# A nanobody against a putative transcriptional regulator

A proline at the start of a helix is the landmark of this site on a putative transcriptional regulator from the Terrabacteria group. To one side lies the face of that helix, and to the other lie strands carrying a tyrosine and several charged side chains. Every structure and outcome described here was computed, and no binding was measured.

Target sequence: MSKHVENTGAGSITAPTCAMGYAFKAIEGKWKLPVMYVLSERGAARYNEIKRELGITNMMLTNTLRDLEEYGLVNRTQYNEVPPRVEYSLTPNGYAIIPALKEFEKWGQLLLDTKK

Starting nanobody: QWQLVESGGGLVQAGGSLRLSCTASGRLYSYMPKGWYRQTAGNEREWVAYILGTGKTYYADSVKGRFTISRDNAKNTVYLQMNSLKPEDTAVYYCAAIYNVEAARRGLGGIDSWGQGTPVTVSS

A model of the two together, with the target as the first chain:
Amino acid sequence: MSKHVENTGAGSITAPTCAMGYAFKAIEGKWKLPVMYVLSERGAARYNEIKRELGITNMMLTNTLRDLEEYGLVNRTQYNEVPPRVEYSLTPNGYAIIPALKEFEKWGQLLLDTKK
Amino acid sequence: QWQLVESGGGLVQAGGSLRLSCTASGRLYSYMPKGWYRQTAGNEREWVAYILGTGKTYYADSVKGRFTISRDNAKNTVYLQMNSLKPEDTAVYYCAAIYNVEAARRGLGGIDSWGQGTPVTVSS
Repeated sequence: MSKHVENTGAGSITAPTCAMGYAFKAIEGKWKLPVMYVLSERGAARYNEIKRELGITNMMLTNTLRDLEEYGLVNRTQYNEVPPRVEYSLTPNGYAIIPALKEFEKWGQLLLDTKK
Repeated sequence: QWQLVESGGGLVQAGGSLRLSCTASGRLYSYMPKGWYRQTAGNEREWVAYILGTGKTYYADSVKGRFTISRDNAKNTVYLQMNSLKPEDTAVYYCAAIYNVEAARRGLGGIDSWGQGTPVTVSS
């Protein structure tokens, strides 16, 4: 009687314990990477500055920022002013993805260059 | 234990030049904004300049036109070229890794880490 080799989801690319899979979840969707890019380019930004630059809806931006905060990639900072001033910025972990995004951009440029 | 290591400080005559360097260990800092601050005895650290990961630069009014900040992301190093030095530039200069440039400029946080400082003395 043969026993099938146990193949757990722990080694699957989609498993939450897989580093590549976790990275995909952290940055997946239409707006996470664009929002992170805006923040990296500005160093810090207010909600409406991000919204205006990307043309994103309030609902999508609010959800995207919340998700990025939950992954520890974005900070929300409130200054005690009247009215209160709120700014968003990348965390140190948020900045750590930028070298990888630069390599991804190079690959994207290769694809554009072969599109005639 | 992550570190920012400054070098290049020293004694220089007024009108002279110095180039400060700051090397960050670890890839975490390679595109994080970096800045220079300076401190005289009995005073709080004063912002001098910062540079974004993209290379965009910002300067305090007191150093515009005389100081230039630059970075080499491949070497994880930031530089401060200080020209036309004045006795008023005498201070301990600190490198900083900055994750919120607006808070950092306002002295309200946003600094991830500091170097140990490099003293600069400008004699008349």

Numbering is sequential along each chain and follows no antibody scheme. In the starting model, binder M32, Y99 and D112 surrounded that proline, P92. CDR1 lay along the target helix from Y95 to K102, CDR2 met target E41 and R42, and CDR3 reached across the target's G43–A44 loop to strand residues Y79, E87 and S89. Each candidate was built on and compared with the baseline, the best design up to that point.

## CDR3 on the strands, CDR1 on the helix

The first candidate, V101N/R106D/D112L, was predicted to be strongly deleterious. In the baseline, binder V101 rested on target G43 and D112 on P92, while R106 formed a salt bridge with target E87, close to the like charge of R85. An aspartate could turn that salt bridge into repulsion, but the candidate could not be placed reliably on the target, and no single replacement can be blamed.

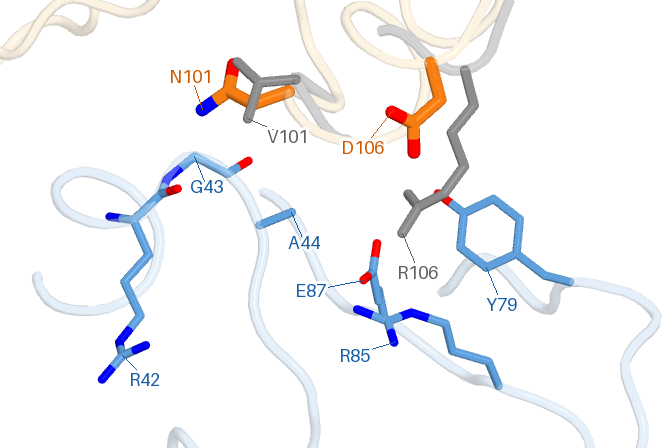
V101N and R106D are overlaid on the baseline pose near target G43, R85 and E87, with old side chains gray, new ones orange and target residues blue. These views use one predicted model apiece and draw its polar contacts as dashes; the discussion ignores those that don't recur across predictions.

Y31F/R106P also underperformed badly in silico. Binder Y31 had lain against target I98, P99 and K102, and phenylalanine removes only its hydroxyl. Proline at 106 removes the charge that paired with target E87 and constrains the CDR3 backbone. That seems the harsher change, though no dependable pose emerged to support the inference.

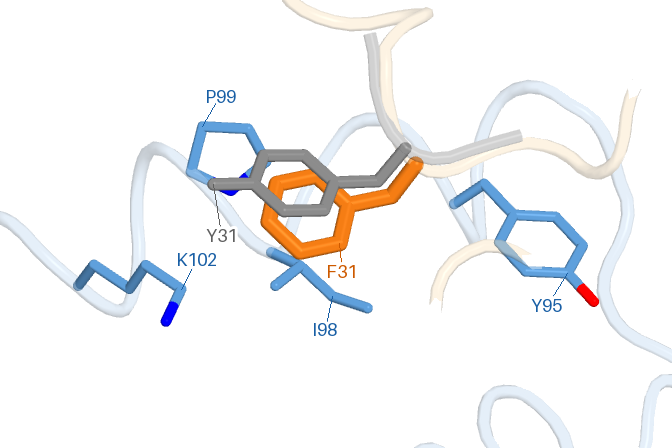
Y31F is shown beside target Y95, I98, P99 and K102.

## The margins of CDR1 and CDR2

With L28Y, predicted affinity rose, and this candidate became the baseline. The CDR1 leucine had only grazed target P92, N93 and A96, whereas the tyrosine settled against A96. An alanine leaves room on a helix surface, and the longer, flat side chain probably covered that space better.

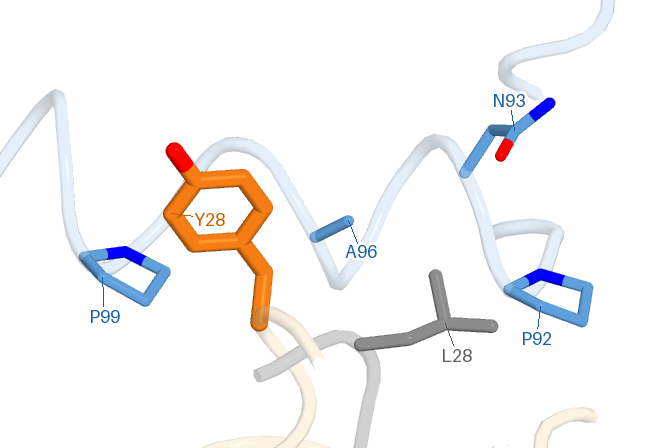
L28Y is shown with target P92, N93, A96 and P99.

Y58N outperformed that baseline in silico and was carried forward too. Neither tyrosine nor asparagine at this CDR2 position made a persistent contact with the target, so the contacts do not explain the gain.

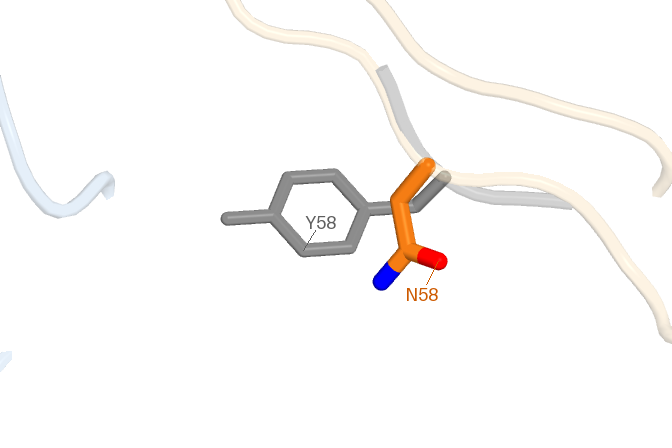
Y58N is shown with no target residue near enough to be drawn.

## The helix face and the strand surface

Y28W/R106K was predicted to bind more weakly. Tryptophan still lay on target A96, but lysine lost the salt bridge to target E87 while staying near the positive R85. Keeping the repulsion without the compensating attraction is a plausible cost, although the bulkier ring at binder position 28 may have contributed.

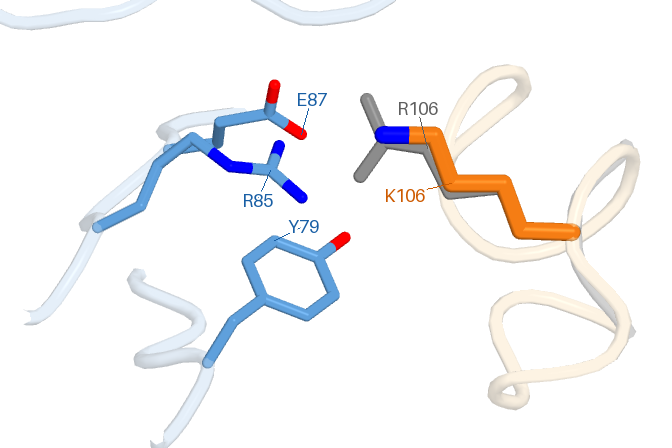
R106K is shown near target Y79, R85 and E87.

Predicted affinity fell sharply with Y31M/M32L. Leucine at 32 preserved the contacts with target P92 and Y95, but methionine at 31 reached only I98, giving up P99 and K102. The visible loss was therefore at binder position 31, though a branched leucine may also have fitted less well than the flexible M32.

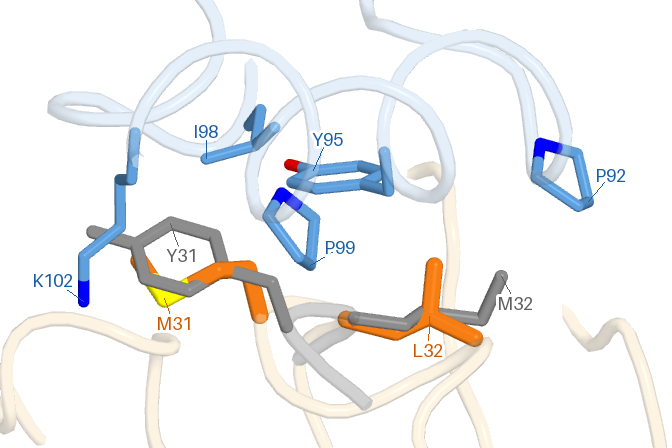
Y31M and M32L are shown along target P92, Y95, I98, P99 and K102.

Y31V, made alone, was predicted to destabilize the complex. Valine held on to target I98 and P99 but fell short of K102. This isolated position 31, and suggests that a small hydrophobic group cannot stand in for a broad ring spanning successive turns of the target helix.

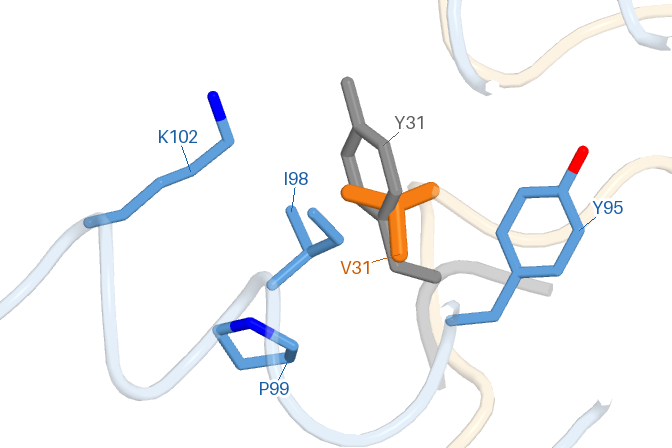
Y31V is shown against target Y95, I98, P99 and K102.

The CDR3 candidate A103L/R106M/D112P underperformed in silico. Leucine at 103 added target T77 to its contact with Y79, methionine at 106 lay on Y79 with no bridge to E87, and proline at 112 scarcely reached P92. Elsewhere, binder W2 met P92 and binder N100 hydrogen-bonded to S89, while binder E102 and L108 left A44 and Y79, respectively. The new contacts apparently did not repay the lost ones.

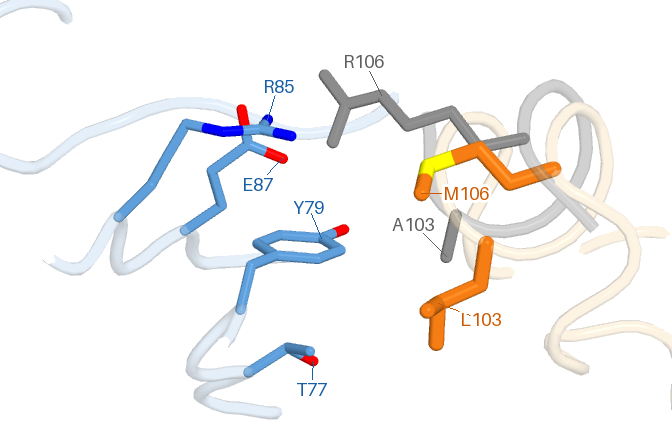
R106M and A103L are shown with target T77, Y79, R85 and E87.

P33Y was predicted to be severely deleterious. Binder P33 had sat against the ring of target Y95, and with tyrosine there the nanobody had no well-defined placement. Proline is compact and restrains the backbone, so a large aromatic could both crowd the site and loosen CDR1.

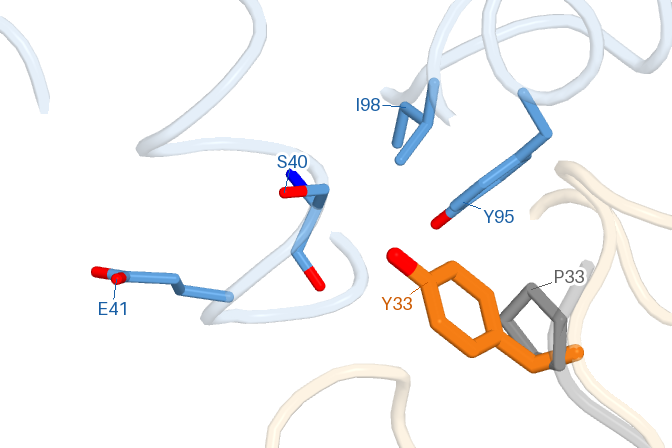
P33Y is overlaid on the baseline pose beside target S40, E41, Y95 and I98.

For Y31L/R106T/D112Y, predicted affinity fell. Leucine retained the contacts with target I98, P99 and K102, and tyrosine at 112 stayed on P92. Threonine at 106, however, made no lasting contact, and binder E102 came away from target A44. The missing salt bridge to E87 is again a suspect, though leucine need not pack as well as a ring just because it touches the same residues.

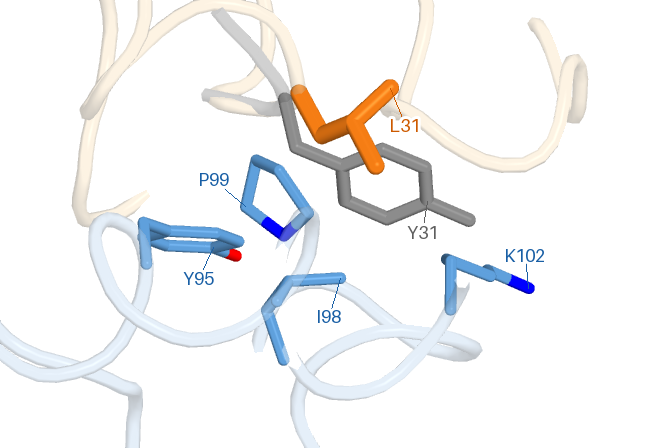
Y31L is shown next to target Y95, I98, P99 and K102.

## CDR3 and its neighbours around P92 and E87

N100R/E102N was predicted to bind more tightly, and both replacements joined the baseline. Arginine at 100 exchanged a contact with target S89 for a hydrogen bond to T77. Binder E102 had lain against target A44 and E87, putting acid beside acid, whereas asparagine kept the E87 contact and hydrogen-bonded to it. Relief of that repulsion is an attractive explanation, but the replacements were not tested separately.

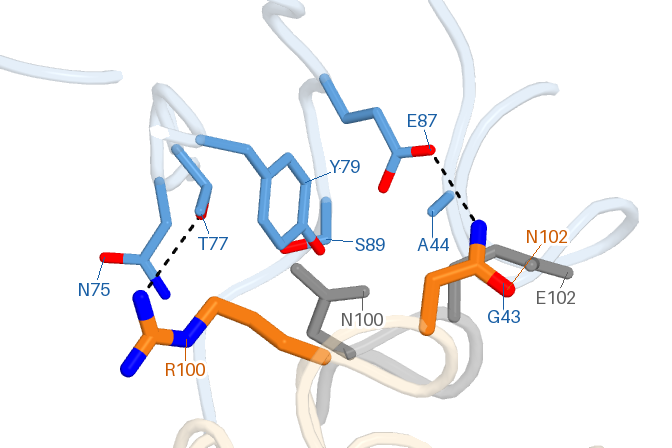
N100R and E102N are shown among target A44, T77, Y79, E87 and S89.

Y31R/Y99M/L108I was predicted to destabilize the complex greatly. In this baseline, binder Y99 covered target T91, P92 and Y95, L108 leaned on target Y79, and Y31 remained on the helix. Arginine at 31 would bring a positive charge near target K102, and the other changes would reshape nonpolar contacts. With no trustworthy pose, these remain possibilities.

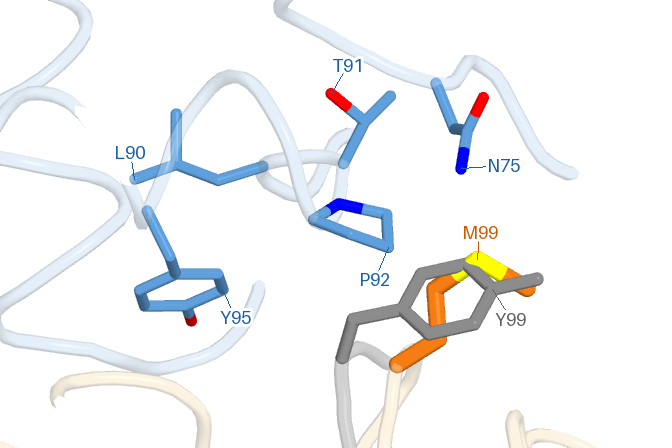
Y99M is shown near target T91, P92 and Y95.

Y99K/R100G/N102S underperformed by a wide margin in silico. Lysine traded the tyrosine's packing for a backbone hydrogen bond with target S89, glycine only brushed G43 and A44, and serine hydrogen-bonded to R85 and E87. The nanobody shifted, and binder Y31 lost target K102, L52 lost G43, and A103 lost its backbone hydrogen bond to Y79. A more flexible CDR3 may have let the whole interface slip.

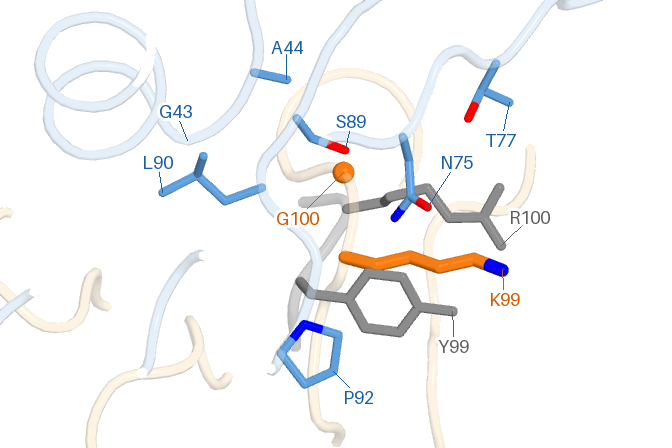
Y99K and R100G are shown with target G43, A44, T77, S89 and P92.

With P33L, the nanobody was predicted to bind much more weakly. As with tyrosine at this position, no reliable pose was obtained. Since an aliphatic side chain fared as poorly as an aromatic one, the fit against target Y95 probably depends on proline's small size or backbone geometry more than on hydrophobicity.

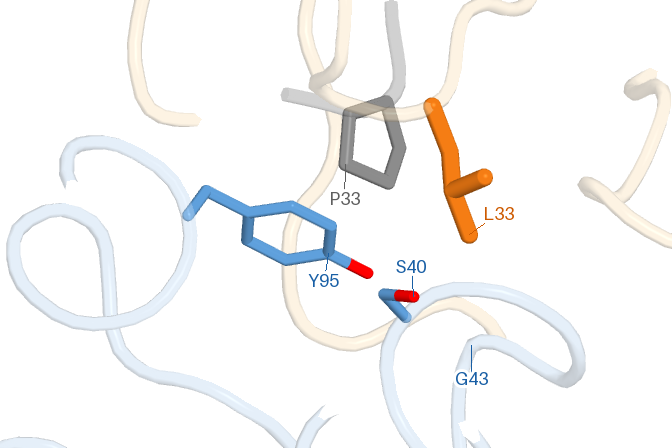
P33L is shown beside target S40, G43 and Y95.

Y99W/R106Y was predicted to be roughly neutral and was not kept. Tryptophan maintained the contacts with target T91, P92 and Y95 and added N75. Binder R106, which in this baseline paired with target E81 instead of E87, gave way to a tyrosine with no stable partner. Either a gain offset a loss, or neither change mattered much in this setting.

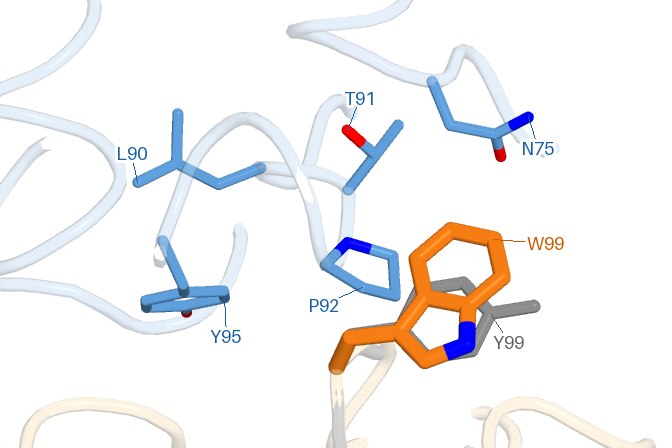
Y99W is shown with target N75, T91, P92 and Y95.

## The E41 to A44 turn and the adjoining surface

Predicted affinity dropped steeply with Y29F/L52E. In the baseline, binder Y29 touched target A96, and L52 lay against target R42 and G43. Glutamate might look like a partner for that arginine, but the leucine probably used its aliphatic stem and the adjacent backbone, where burying a charge is costly. The candidate's pose was too uncertain to check this or to excuse Y29F.

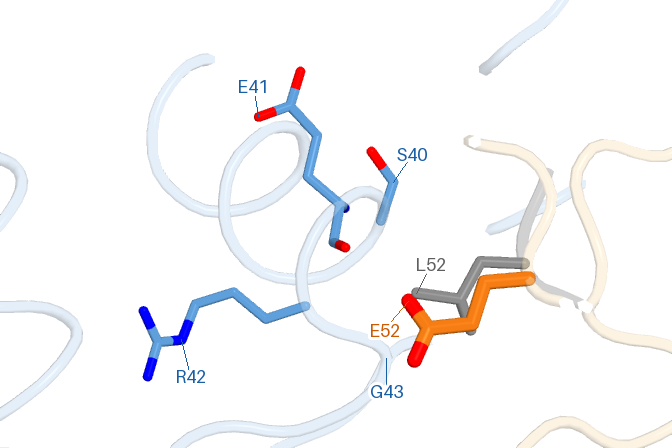
L52E is shown against target S40, E41, R42 and G43.

T54N/Y99L/R100N left predicted affinity about level, and the baseline stood. Where threonine had simply touched target E41, asparagine at 54 also hydrogen-bonded to its side chain and backbone. Asparagine at 100 gave up target T77 to lie on A44 and hydrogen-bond to Y79 and E87, and binder V101 formed a backbone-to-backbone hydrogen bond with G43. Against these gains, leucine at 99 lost target Y95, binder L52 left G43, and binder D112 left P92.

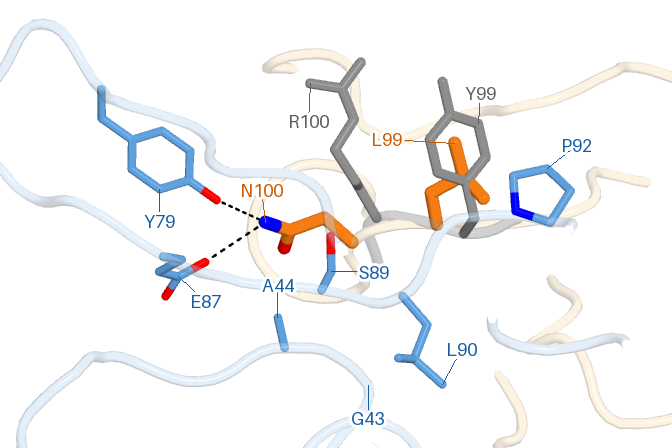
Y99L and R100N are shown among target A44, Y79, E87, S89 and P92.

T54N/Y99T/R100N was predicted to be beneficial and became the baseline. Binder N54, N100 and V101 made the same hydrogen bonds as in the preceding candidate, and N100 also touched target S89. Threonine at 99 contacted only P92. Binder L52 again lost G43 and R106 lost its bridge to E81, but D112 stayed on P92.

This candidate differed from the preceding one only at position 99, so threonine was favored over leucine in this background. Its smaller side chain may have let CDR3 make the new hydrogen bonds without displacing its neighbours.

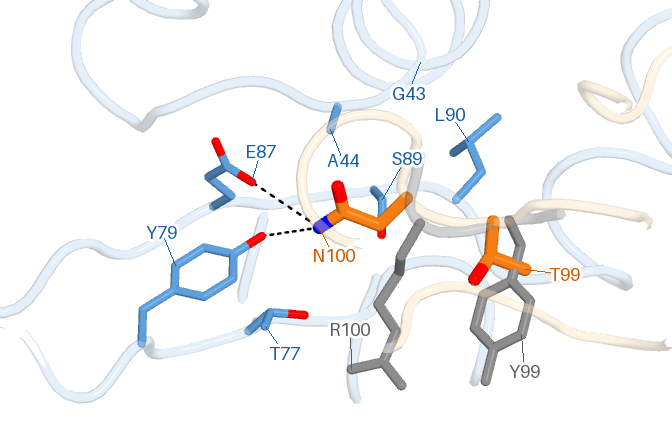
Y99T and R100N are shown with target G43, A44, T77, Y79, E87 and S89.

## The whole interface

The best design overall carried L28Y/T54N/Y58N/Y99T/E102N, with position 100 back at its starting asparagine. It far outperformed the starting nanobody in silico, and its interface was modelled with confidence.

Final nanobody: QWQLVESGGGLVQAGGSLRLSCTASGRYYSYMPKGWYRQTAGNEREWVAYILGNGKTNYADSVKGRFTISRDNAKNTVYLQMNSLKPEDTAVYYCAAITNVNAARRGLGGIDSWGQGTPVTVSS

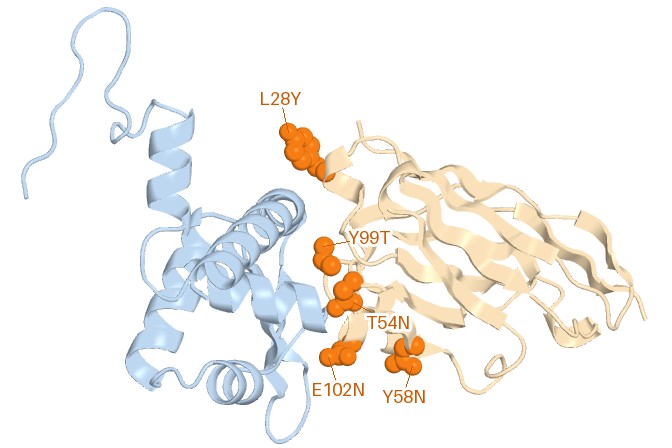
The final complex is shown with the target pale blue, the binder pale orange and the side chains that differ from the start as orange spheres.

Along the target helix, the predictions favor shape-matched packing from CDR1: tyrosine at 28 on A96, tyrosine at 31 across I98, P99 and K102, and proline at 33 against Y95. Binder M32, T99 and D112 enclose target P92. Position 99 does not need a ring, as threonine served well alongside N54 and N100.

Across the turn and strands, they favor neutral hydrogen-bonding side chains facing the target's acids, with asparagine at 54 for E41, at 100 for Y79 and E87, and at 102 for E87. The backbones of binder V101 and A103 add hydrogen bonds to target G43 and Y79, while binder L52 and L108 provide nonpolar packing on R42 and Y79. Asparagine is also preferred to tyrosine at binder position 58, away from the contacts.

The predictions argue most directly against bulkier residues at binder position 33 and a short side chain at 31. Evidence from combined replacements also discourages an acid at 52, 102 or 106 and glycine at 100. Arginine is the cautious choice at 106, since most candidates that replaced it underperformed, but it was never changed alone and formed no salt bridge in the final model.